Side-chain swaps in a nanobody against a Pseudomonas AsnC family protein

The target is an AsnC family protein from Pseudomonas, or possibly one domain of it: MPKYSKIEPYDWLLGQCYDRIVAYLAGTTTNAVQIRRANKGIPPFSDDKAISKPYDLLLGTMSDVALAKIFCVTAYEIGRRRRLLQVDIYEPRQGLKLEDFDHLLPTTSNAEIARRAGCSRQAVAQRRKRLNCAKPVLP

The starting nanobody, numbered sequentially along its chain, is: EVQLVESGGGLVQAGESLRLSCAASGSISRANMAGWYRQPPGKQREGVAAIFRAGITKYAESVKGRFAISKANAKNTVYLQMNSLRPEDTAVYYCKVDLRYGNYWGQGTQVTVSS

Folding the sequences together gives this model.
Amino acid sequence: MPKYSKIEPYDWLLGQCYDRIVAYLAGTTTNAVQIRRANKGIPPFSDDKAISKPYDLLLGTMSDVALAKIFCVTAYEIGRRRRLLQVDIYEPRQGLKLEDFDHLLPTTSNAEIARRAGCSRQAVAQRRKRLNCAKPVLP
Amino acid sequence: EVQLVESGGGLVQAGESLRLSCAASGSISRANMAGWYRQPPGKQREGVAAIFRAGITKYAESVKGRFAISKANAKNTVYLQMNSLRPEDTAVYYCKVDLRYGNYWGQGTQVTVSS
């Protein structure tokens, strides 16, 4: 594939929500999103009259505490809003299984897989041993 | 890995409606985003509609008021209700689901709207 931005699949959302939401969705920085939006001539999102909250699109995608830090509000406020919108509390392991990450075992350290899967390094090591998969050579 | 299969496309007259379905091979109840994209003939793929975890939806300006996205978690299915169709809505429609462990695309379904 030619070089292009991780942001491209979300370009249609630029200006429709805060840049940091697009950054989270695309797996990049807010600055990168801001630059791309500005280069396309799209003004920043403004929601002065909204009934919605700036973090609504990300409710449940991470812990209330983590989301609160991103938006500089309290975890209590996040939790109250999340419950109002009937979004389940974030569970790092719910809906994720360590075996969903098996394709990463040949090329990725136990520590990194553990971080992505929301589990312990020992669980990754146990999975690797069960599958008889050697640890990668560090670059 | 999750596979996505779109259905419900076809040939319709302008002003008519279609409902697209996107069946997922795995759970989408905890998807961060589910959405529909389209690629008109000779043009780049463009975003159409998205539904987020809190149930909040976003739409491209060209389809606001005519299209409605929804998700049935129990059926692992995302829907796009397309009303008041226009010839410019003619495109291959793709489903996309963003999960924590990967982003997945369907193979697409053709929608053709004749004048």

All structures and outcomes below are computational predictions, not measurements.

1. Y101F removes the hydroxyl from a CDR3 tyrosine that lies against the target's L96 and F101. If we introduce it, we see steady predicted binding. The phenylalanine keeps both contacts and also meets target H103, with which its backbone forms a hydrogen bond. The hydroxyl appears dispensable, and the starting design remains the running best.

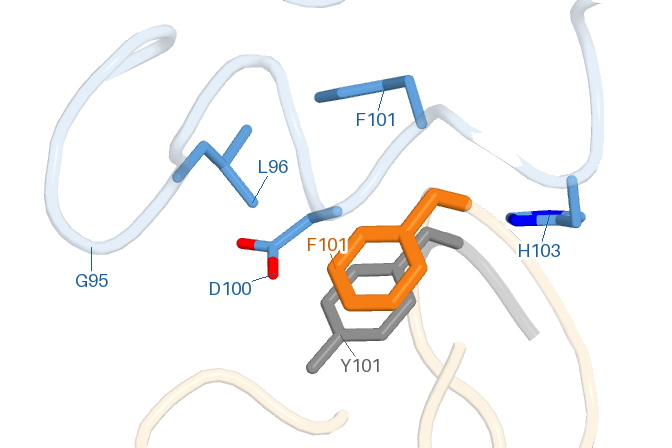
Y101F beside target L96, F101 and H103, with the old side chain gray, the new one orange and the target's residues blue. Each close-up shows one of several predicted models, with close polar atoms joined by dashes; the description keeps to bonds found in a majority of the models.

2. R30H replaces a CDR1 arginine that rests on target Q94 and hydrogen-bonds to it. For this variant, binding to the target probably persists unchanged. Histidine still touches Q94 but loses the hydrogen bond, which suggests that the bond contributes little. The swap is not kept.

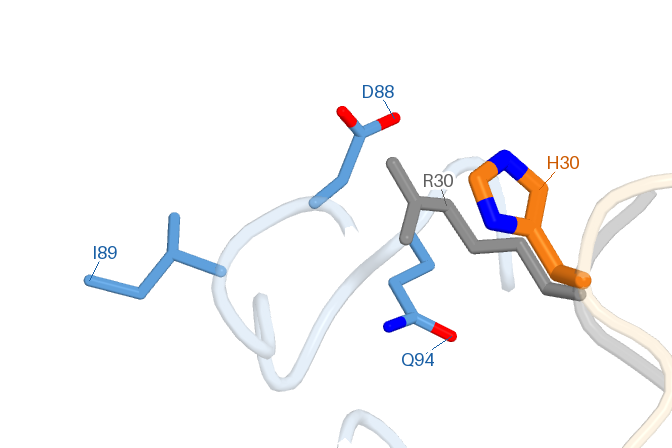
R30H near target D88, I89 and Q94.

3. R30N+F52L changes the same arginine along with a CDR2 phenylalanine that sits against target L25 and L57. With these swaps, the binder is expected to bind about as tightly. Asparagine only grazes target D88 and Q94, while leucine holds L57 and gives up L25. In this pairing, a smaller hydrophobic side chain seems adequate at binder position 52. Neither swap is carried forward.

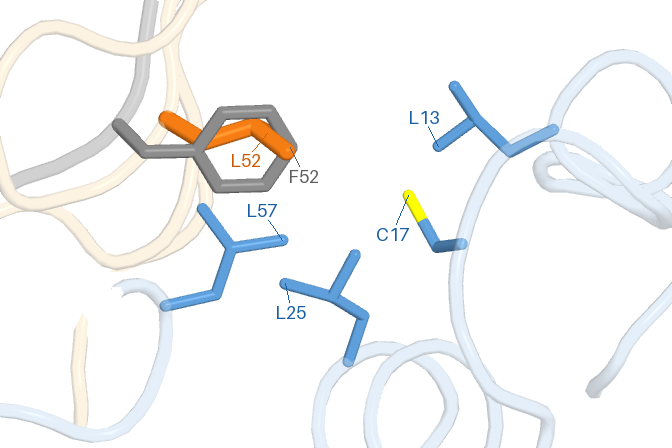
F52L among target L13, C17, L25 and L57.

4. A54V enlarges a CDR2 alanine that touches target L59 and L85. When it is introduced into the running best, predicted binding improves. Valine contacts target L57, L85 and V87, and binder M33 gains contact with target L25, although a few contacts lapse elsewhere, including the hydrogen bond from binder R30. The branched side chain probably fills this hydrophobic patch better than a lone methyl group does. The A54V design becomes the running best.

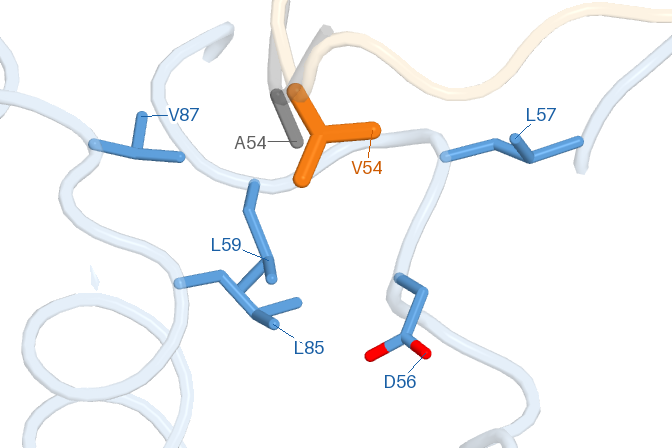
A54V with target L57, L59, L85 and V87.

5. R100D reverses the charge of a CDR3 residue that hydrogen-bonds to target Y90 and to the backbone of P92, against which it also rests. If we introduce it, the modelled binding stays about level. Aspartate keeps only the bond to Y90. Neither the positive charge nor the long reach of arginine seems essential here, and the running best is unchanged.

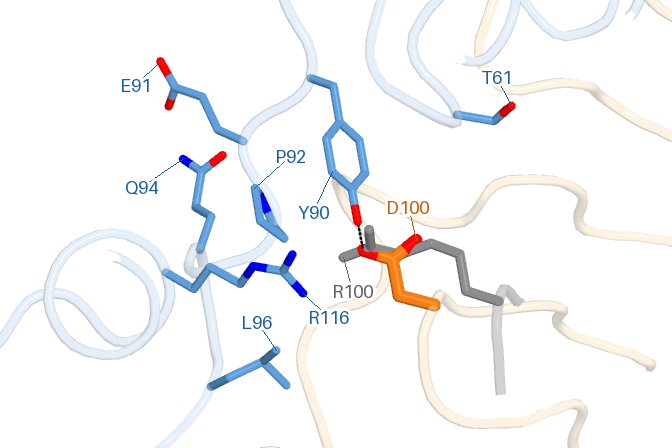
R100D near target Y90, E91, P92 and R116.

6. F52P+K96H replaces the phenylalanine on target L25 and L57, together with a CDR3 lysine that hydrogen-bonds to target Y10. For this variant, binding probably deteriorates sharply. The complex cannot be modelled with confidence, so no new contacts can be described. Proline removes the aromatic ring and constrains the backbone, and histidine is shorter than lysine and usually uncharged. Either could be responsible, and both are dropped.

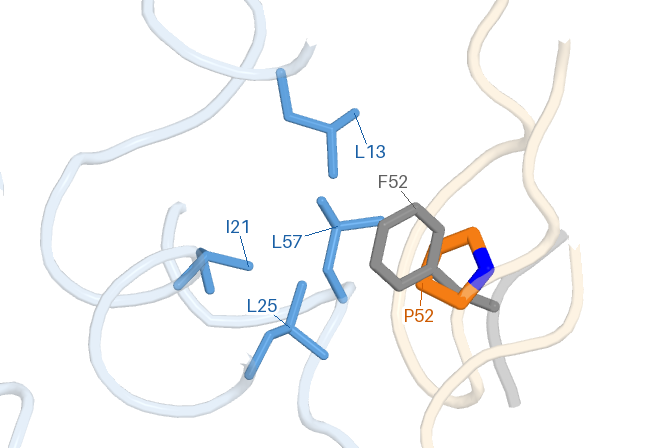
F52P, with the variant laid onto the earlier design's pose, beside target L13, I21, L25 and L57.

7. Y101R puts a long, charged side chain in place of the binder tyrosine, which now lies against target L96 and D100. With this swap, the binder is expected to bind just as tightly. Arginine keeps both contacts and adds packing and a backbone hydrogen bond with target H103. Its hydrocarbon stem may stand in for the ring, and no salt bridge to the target's D100 appears. The tyrosine stays.

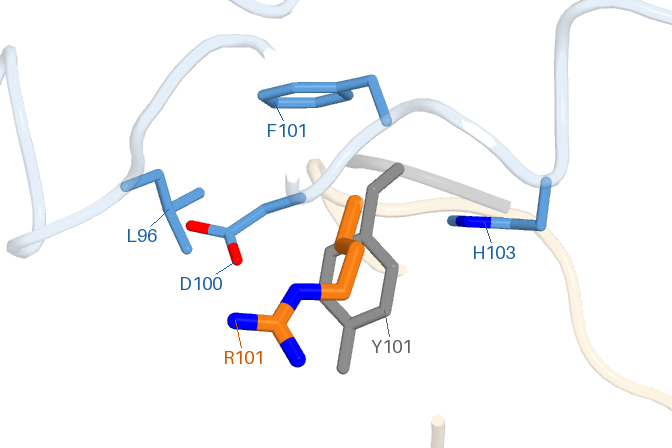
Y101R beside target L96, D100, F101 and H103.

8. F52W enlarges the binder ring that rests on target L25 and L57. When it is introduced into the running best, predicted binding declines. Tryptophan keeps both leucines and reaches target L13 and I21 as well, so lost contacts do not explain the result. The larger indole may fit awkwardly among these helical side chains, where touching more residues need not mean fitting better. The swap is discarded.

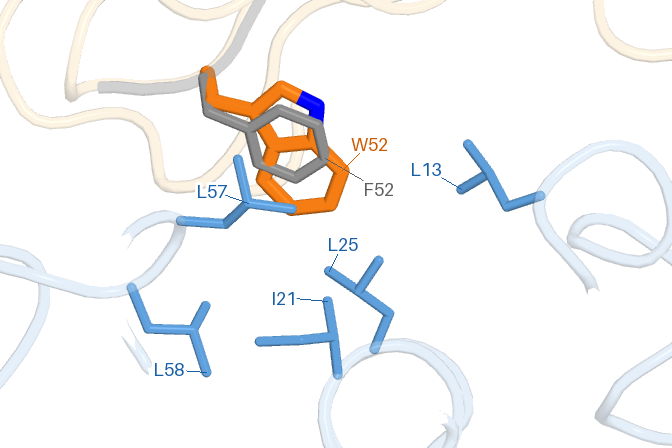
F52W among target L13, I21, L25 and L57.

9. I56K+Y101R replaces a CDR2 isoleucine on target L57 and the tyrosine on target L96 and D100. If we introduce the pair, we see steady predicted binding. Lysine keeps L57 and forms a salt bridge with target D56, but it also comes close to the positive charge of target R81. Arginine is left with just a backbone hydrogen bond to target H103. Attraction and repulsion around the lysine may roughly cancel, and neither swap is kept.

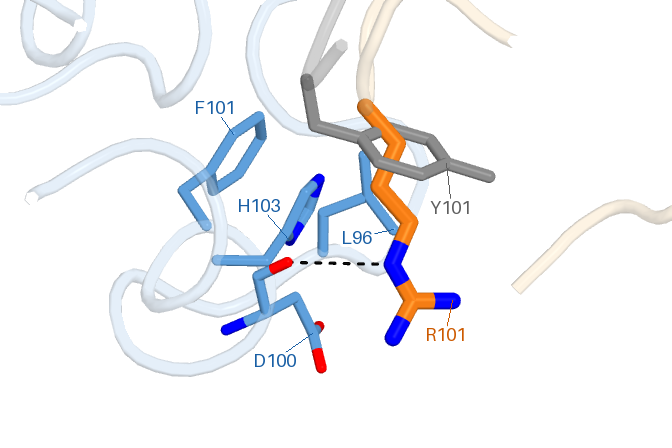
Y101R near target L96, D100, F101 and H103.

10. I56F+N103K changes that same isoleucine and a CDR3 asparagine that hydrogen-bonds to target Y10. For this variant, binding probably remains much the same. Phenylalanine spreads over target D56, L57 and L85, while lysine trades the Y10 bond for one to the backbone of target L25. Both positions may be tolerant, or a gain at one may mask a loss at the other. The running best still carries only A54V.

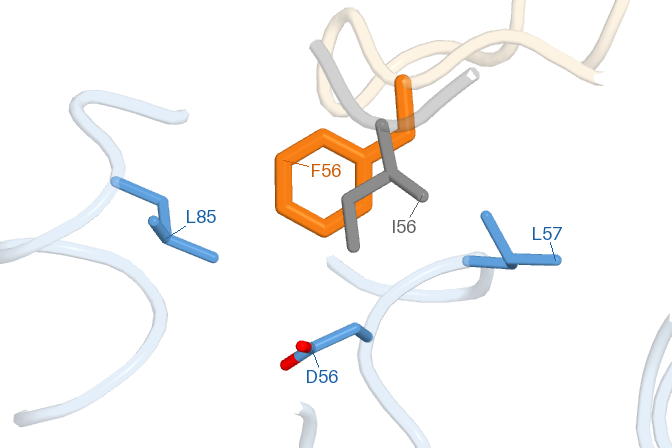
I56F against target D56, L57 and L85.

11. Y101F returns, now alongside A54V, where the binder tyrosine touches target L96 and D100. With it, the binder is expected to bind about as tightly as before. The ring lies against target L96, F101 and H103, and the backbone again bonds to H103. Tyrosine, phenylalanine and arginine all serve here, which suggests that this position is undemanding about its side chain's polar groups. The swap is set aside.

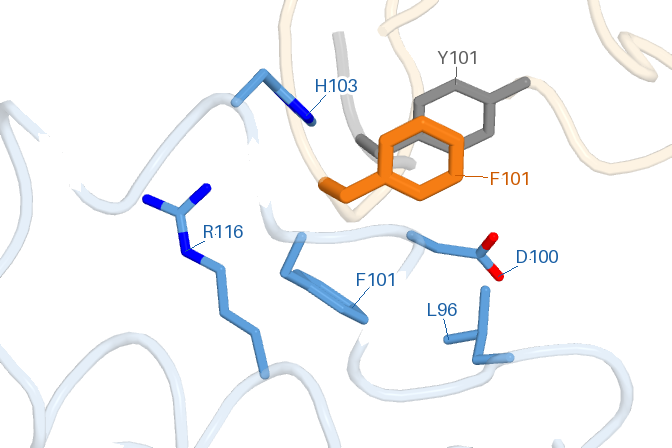
Y101F with target L96, D100, F101 and H103.

12. F52G removes the side chain that covers target L25 and L57. When it is introduced into the running best, predicted binding falls steeply, and no reliable bound arrangement emerges. Glycine probably leaves the leucines uncovered and may loosen CDR2. Taken with the other swaps at binder position 52, this points to a need for a hydrophobic group of intermediate size. The phenylalanine is retained.

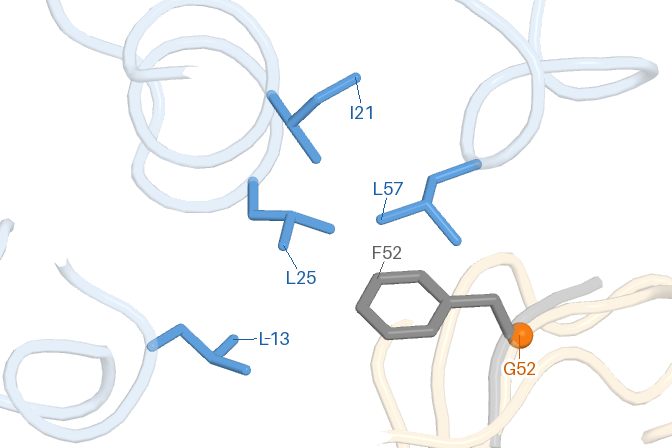
F52G, with the variant laid onto the earlier design's pose, near target L13, I21, L25 and L57.

13. K58Q replaces a CDR2 lysine that lies along target L13 and hydrogen-bonds to the backbone of target Q16. If we introduce it, we see far looser predicted binding, and the model cannot place the binder with confidence. Glutamine can also donate hydrogen bonds, but it is shorter and neutral. The reach of lysine, its charge or both may be needed to engage that backbone, and the lysine stays.

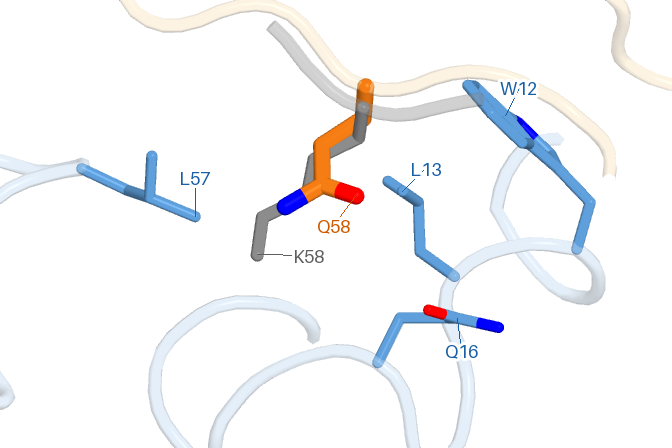
K58Q beside target W12, L13, Q16 and L57.

14. N32D turns a CDR1 amide that touches target T61 into a carboxylate of nearly the same shape. For this variant, binding probably improves. Aspartate keeps T61, settles against target Y24 and forms a hydrogen bond with it. A carboxylate is a stronger acceptor than an amide, which plausibly makes it the better partner for a tyrosine hydroxyl. The running best now carries N32D+A54V.

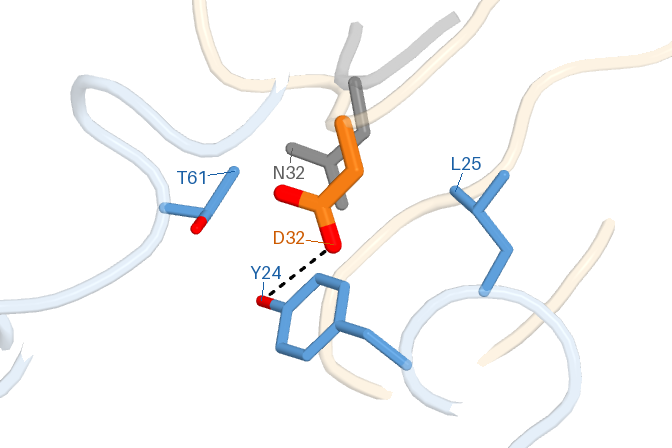
N32D near target Y24, L25 and T61.

15. R53F+N103S replaces a CDR2 arginine that rests on target G60 and bonds to its backbone, and the asparagine that hydrogen-bonds to target Y10. With these swaps, the binder is expected to bind more tightly. Phenylalanine lies across the target loop at L59, G60 and T61, while serine scarcely reaches Y10. Elsewhere, binder R45 gains a salt bridge with target E8, and binder F52 loses contact with L25. A flat ring may suit the surface left open by the target's glycine, but the credit cannot be divided between the swaps. Both join the running best.

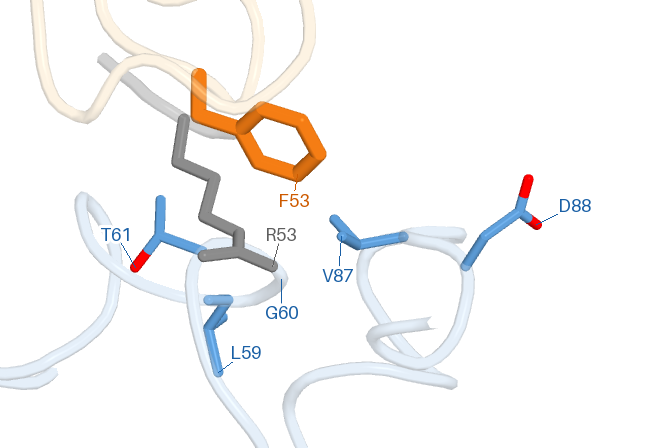
R53F against target L59, G60 and T61.

16. D98Y replaces a CDR3 aspartate that both touches and hydrogen-bonds to target Y10. When it is introduced into the running best, predicted binding declines. Tyrosine still lies against Y10 but makes no hydrogen bond. Binder M33 also loses contact with Y10, binder Y37 stops packing against target W12, and the salt bridge to target E8 disappears. The bulky ring probably forfeits a useful polar bond and disturbs the fit along this target helix, so the swap is dropped.

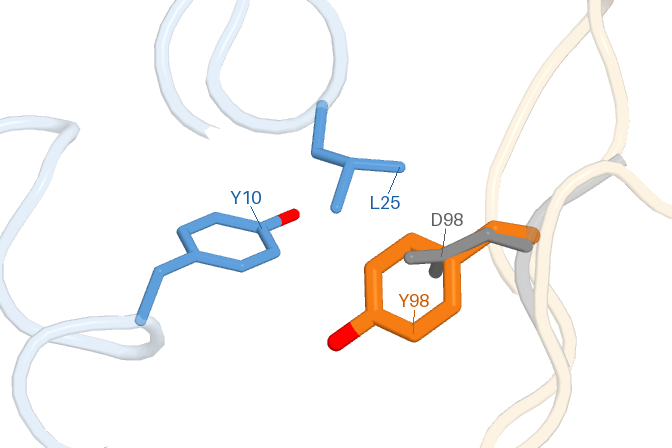
D98Y beside target Y10 and L25.

17. D32N+F53R restores the starting residues in place of the binder's aspartate, which bonds to target Y24 and touches L58, and its phenylalanine, which covers target L59, G60 and T61. If we introduce the pair, we see much looser predicted binding. Asparagine touches only T61, and arginine regains its bond to the G60 backbone but does not reach L59. The loss agrees with the gain from N32D alone and is consistent with a role for the ring, though it does not isolate that role. The running best stands.

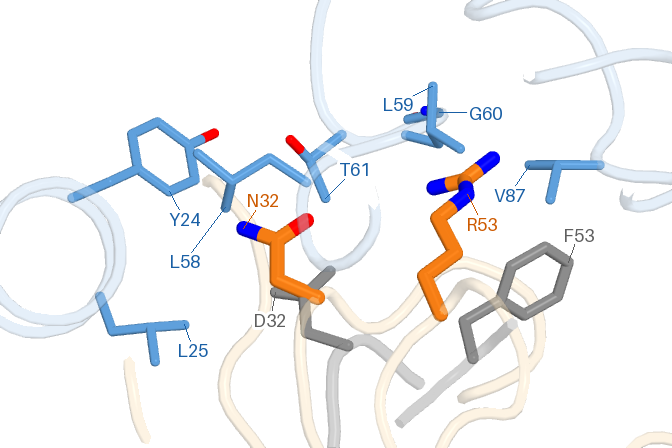
D32N+F53R with target Y24, L58, L59, G60 and T61.

The best design overall is N32D+R53F+A54V+N103S, which is predicted to bind far better than the starting nanobody, with moderate confidence in the modelled interface. Its sequence is: EVQLVESGGGLVQAGESLRLSCAASGSISRADMAGWYRQPPGKQREGVAAIFFVGITKYAESVKGRFAISKANAKNTVYLQMNSLRPEDTAVYYCKVDLRYGSYWGQGTQVTVSS

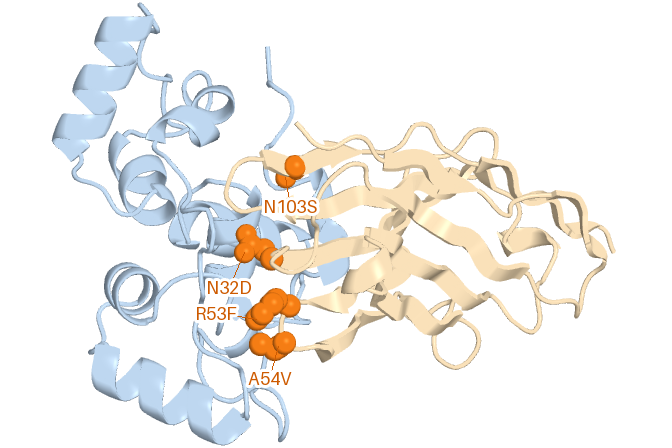
The whole final complex, with the target pale blue, the binder pale orange and the side chains that differ from the start as orange spheres.

Against this target, the predictions favor a hydrophobic CDR2 covering the target's L57 to T61. Binder position 52 does well with a medium-sized nonpolar side chain, phenylalanine or perhaps leucine, and position 54 does better with valine than with alanine. Phenylalanine at 53 is also favored, although it was tested only alongside other swaps.

Around this patch, the predictions favor specific polar partners: aspartate at binder position 32 for target Y24, aspartate at 98 for target Y10, and lysine at 58 for the backbone of target Q16. Binder K96 also bonds to Y10 and is prudent to keep, though its own contribution is unresolved. Binder positions 30, 56, 100 and 101 accept varied side chains with little predicted change. The swaps to avoid are glycine or tryptophan at 52, glutamine at 58, tyrosine at 98, and the pairs F52P+K96H and D32N+F53R.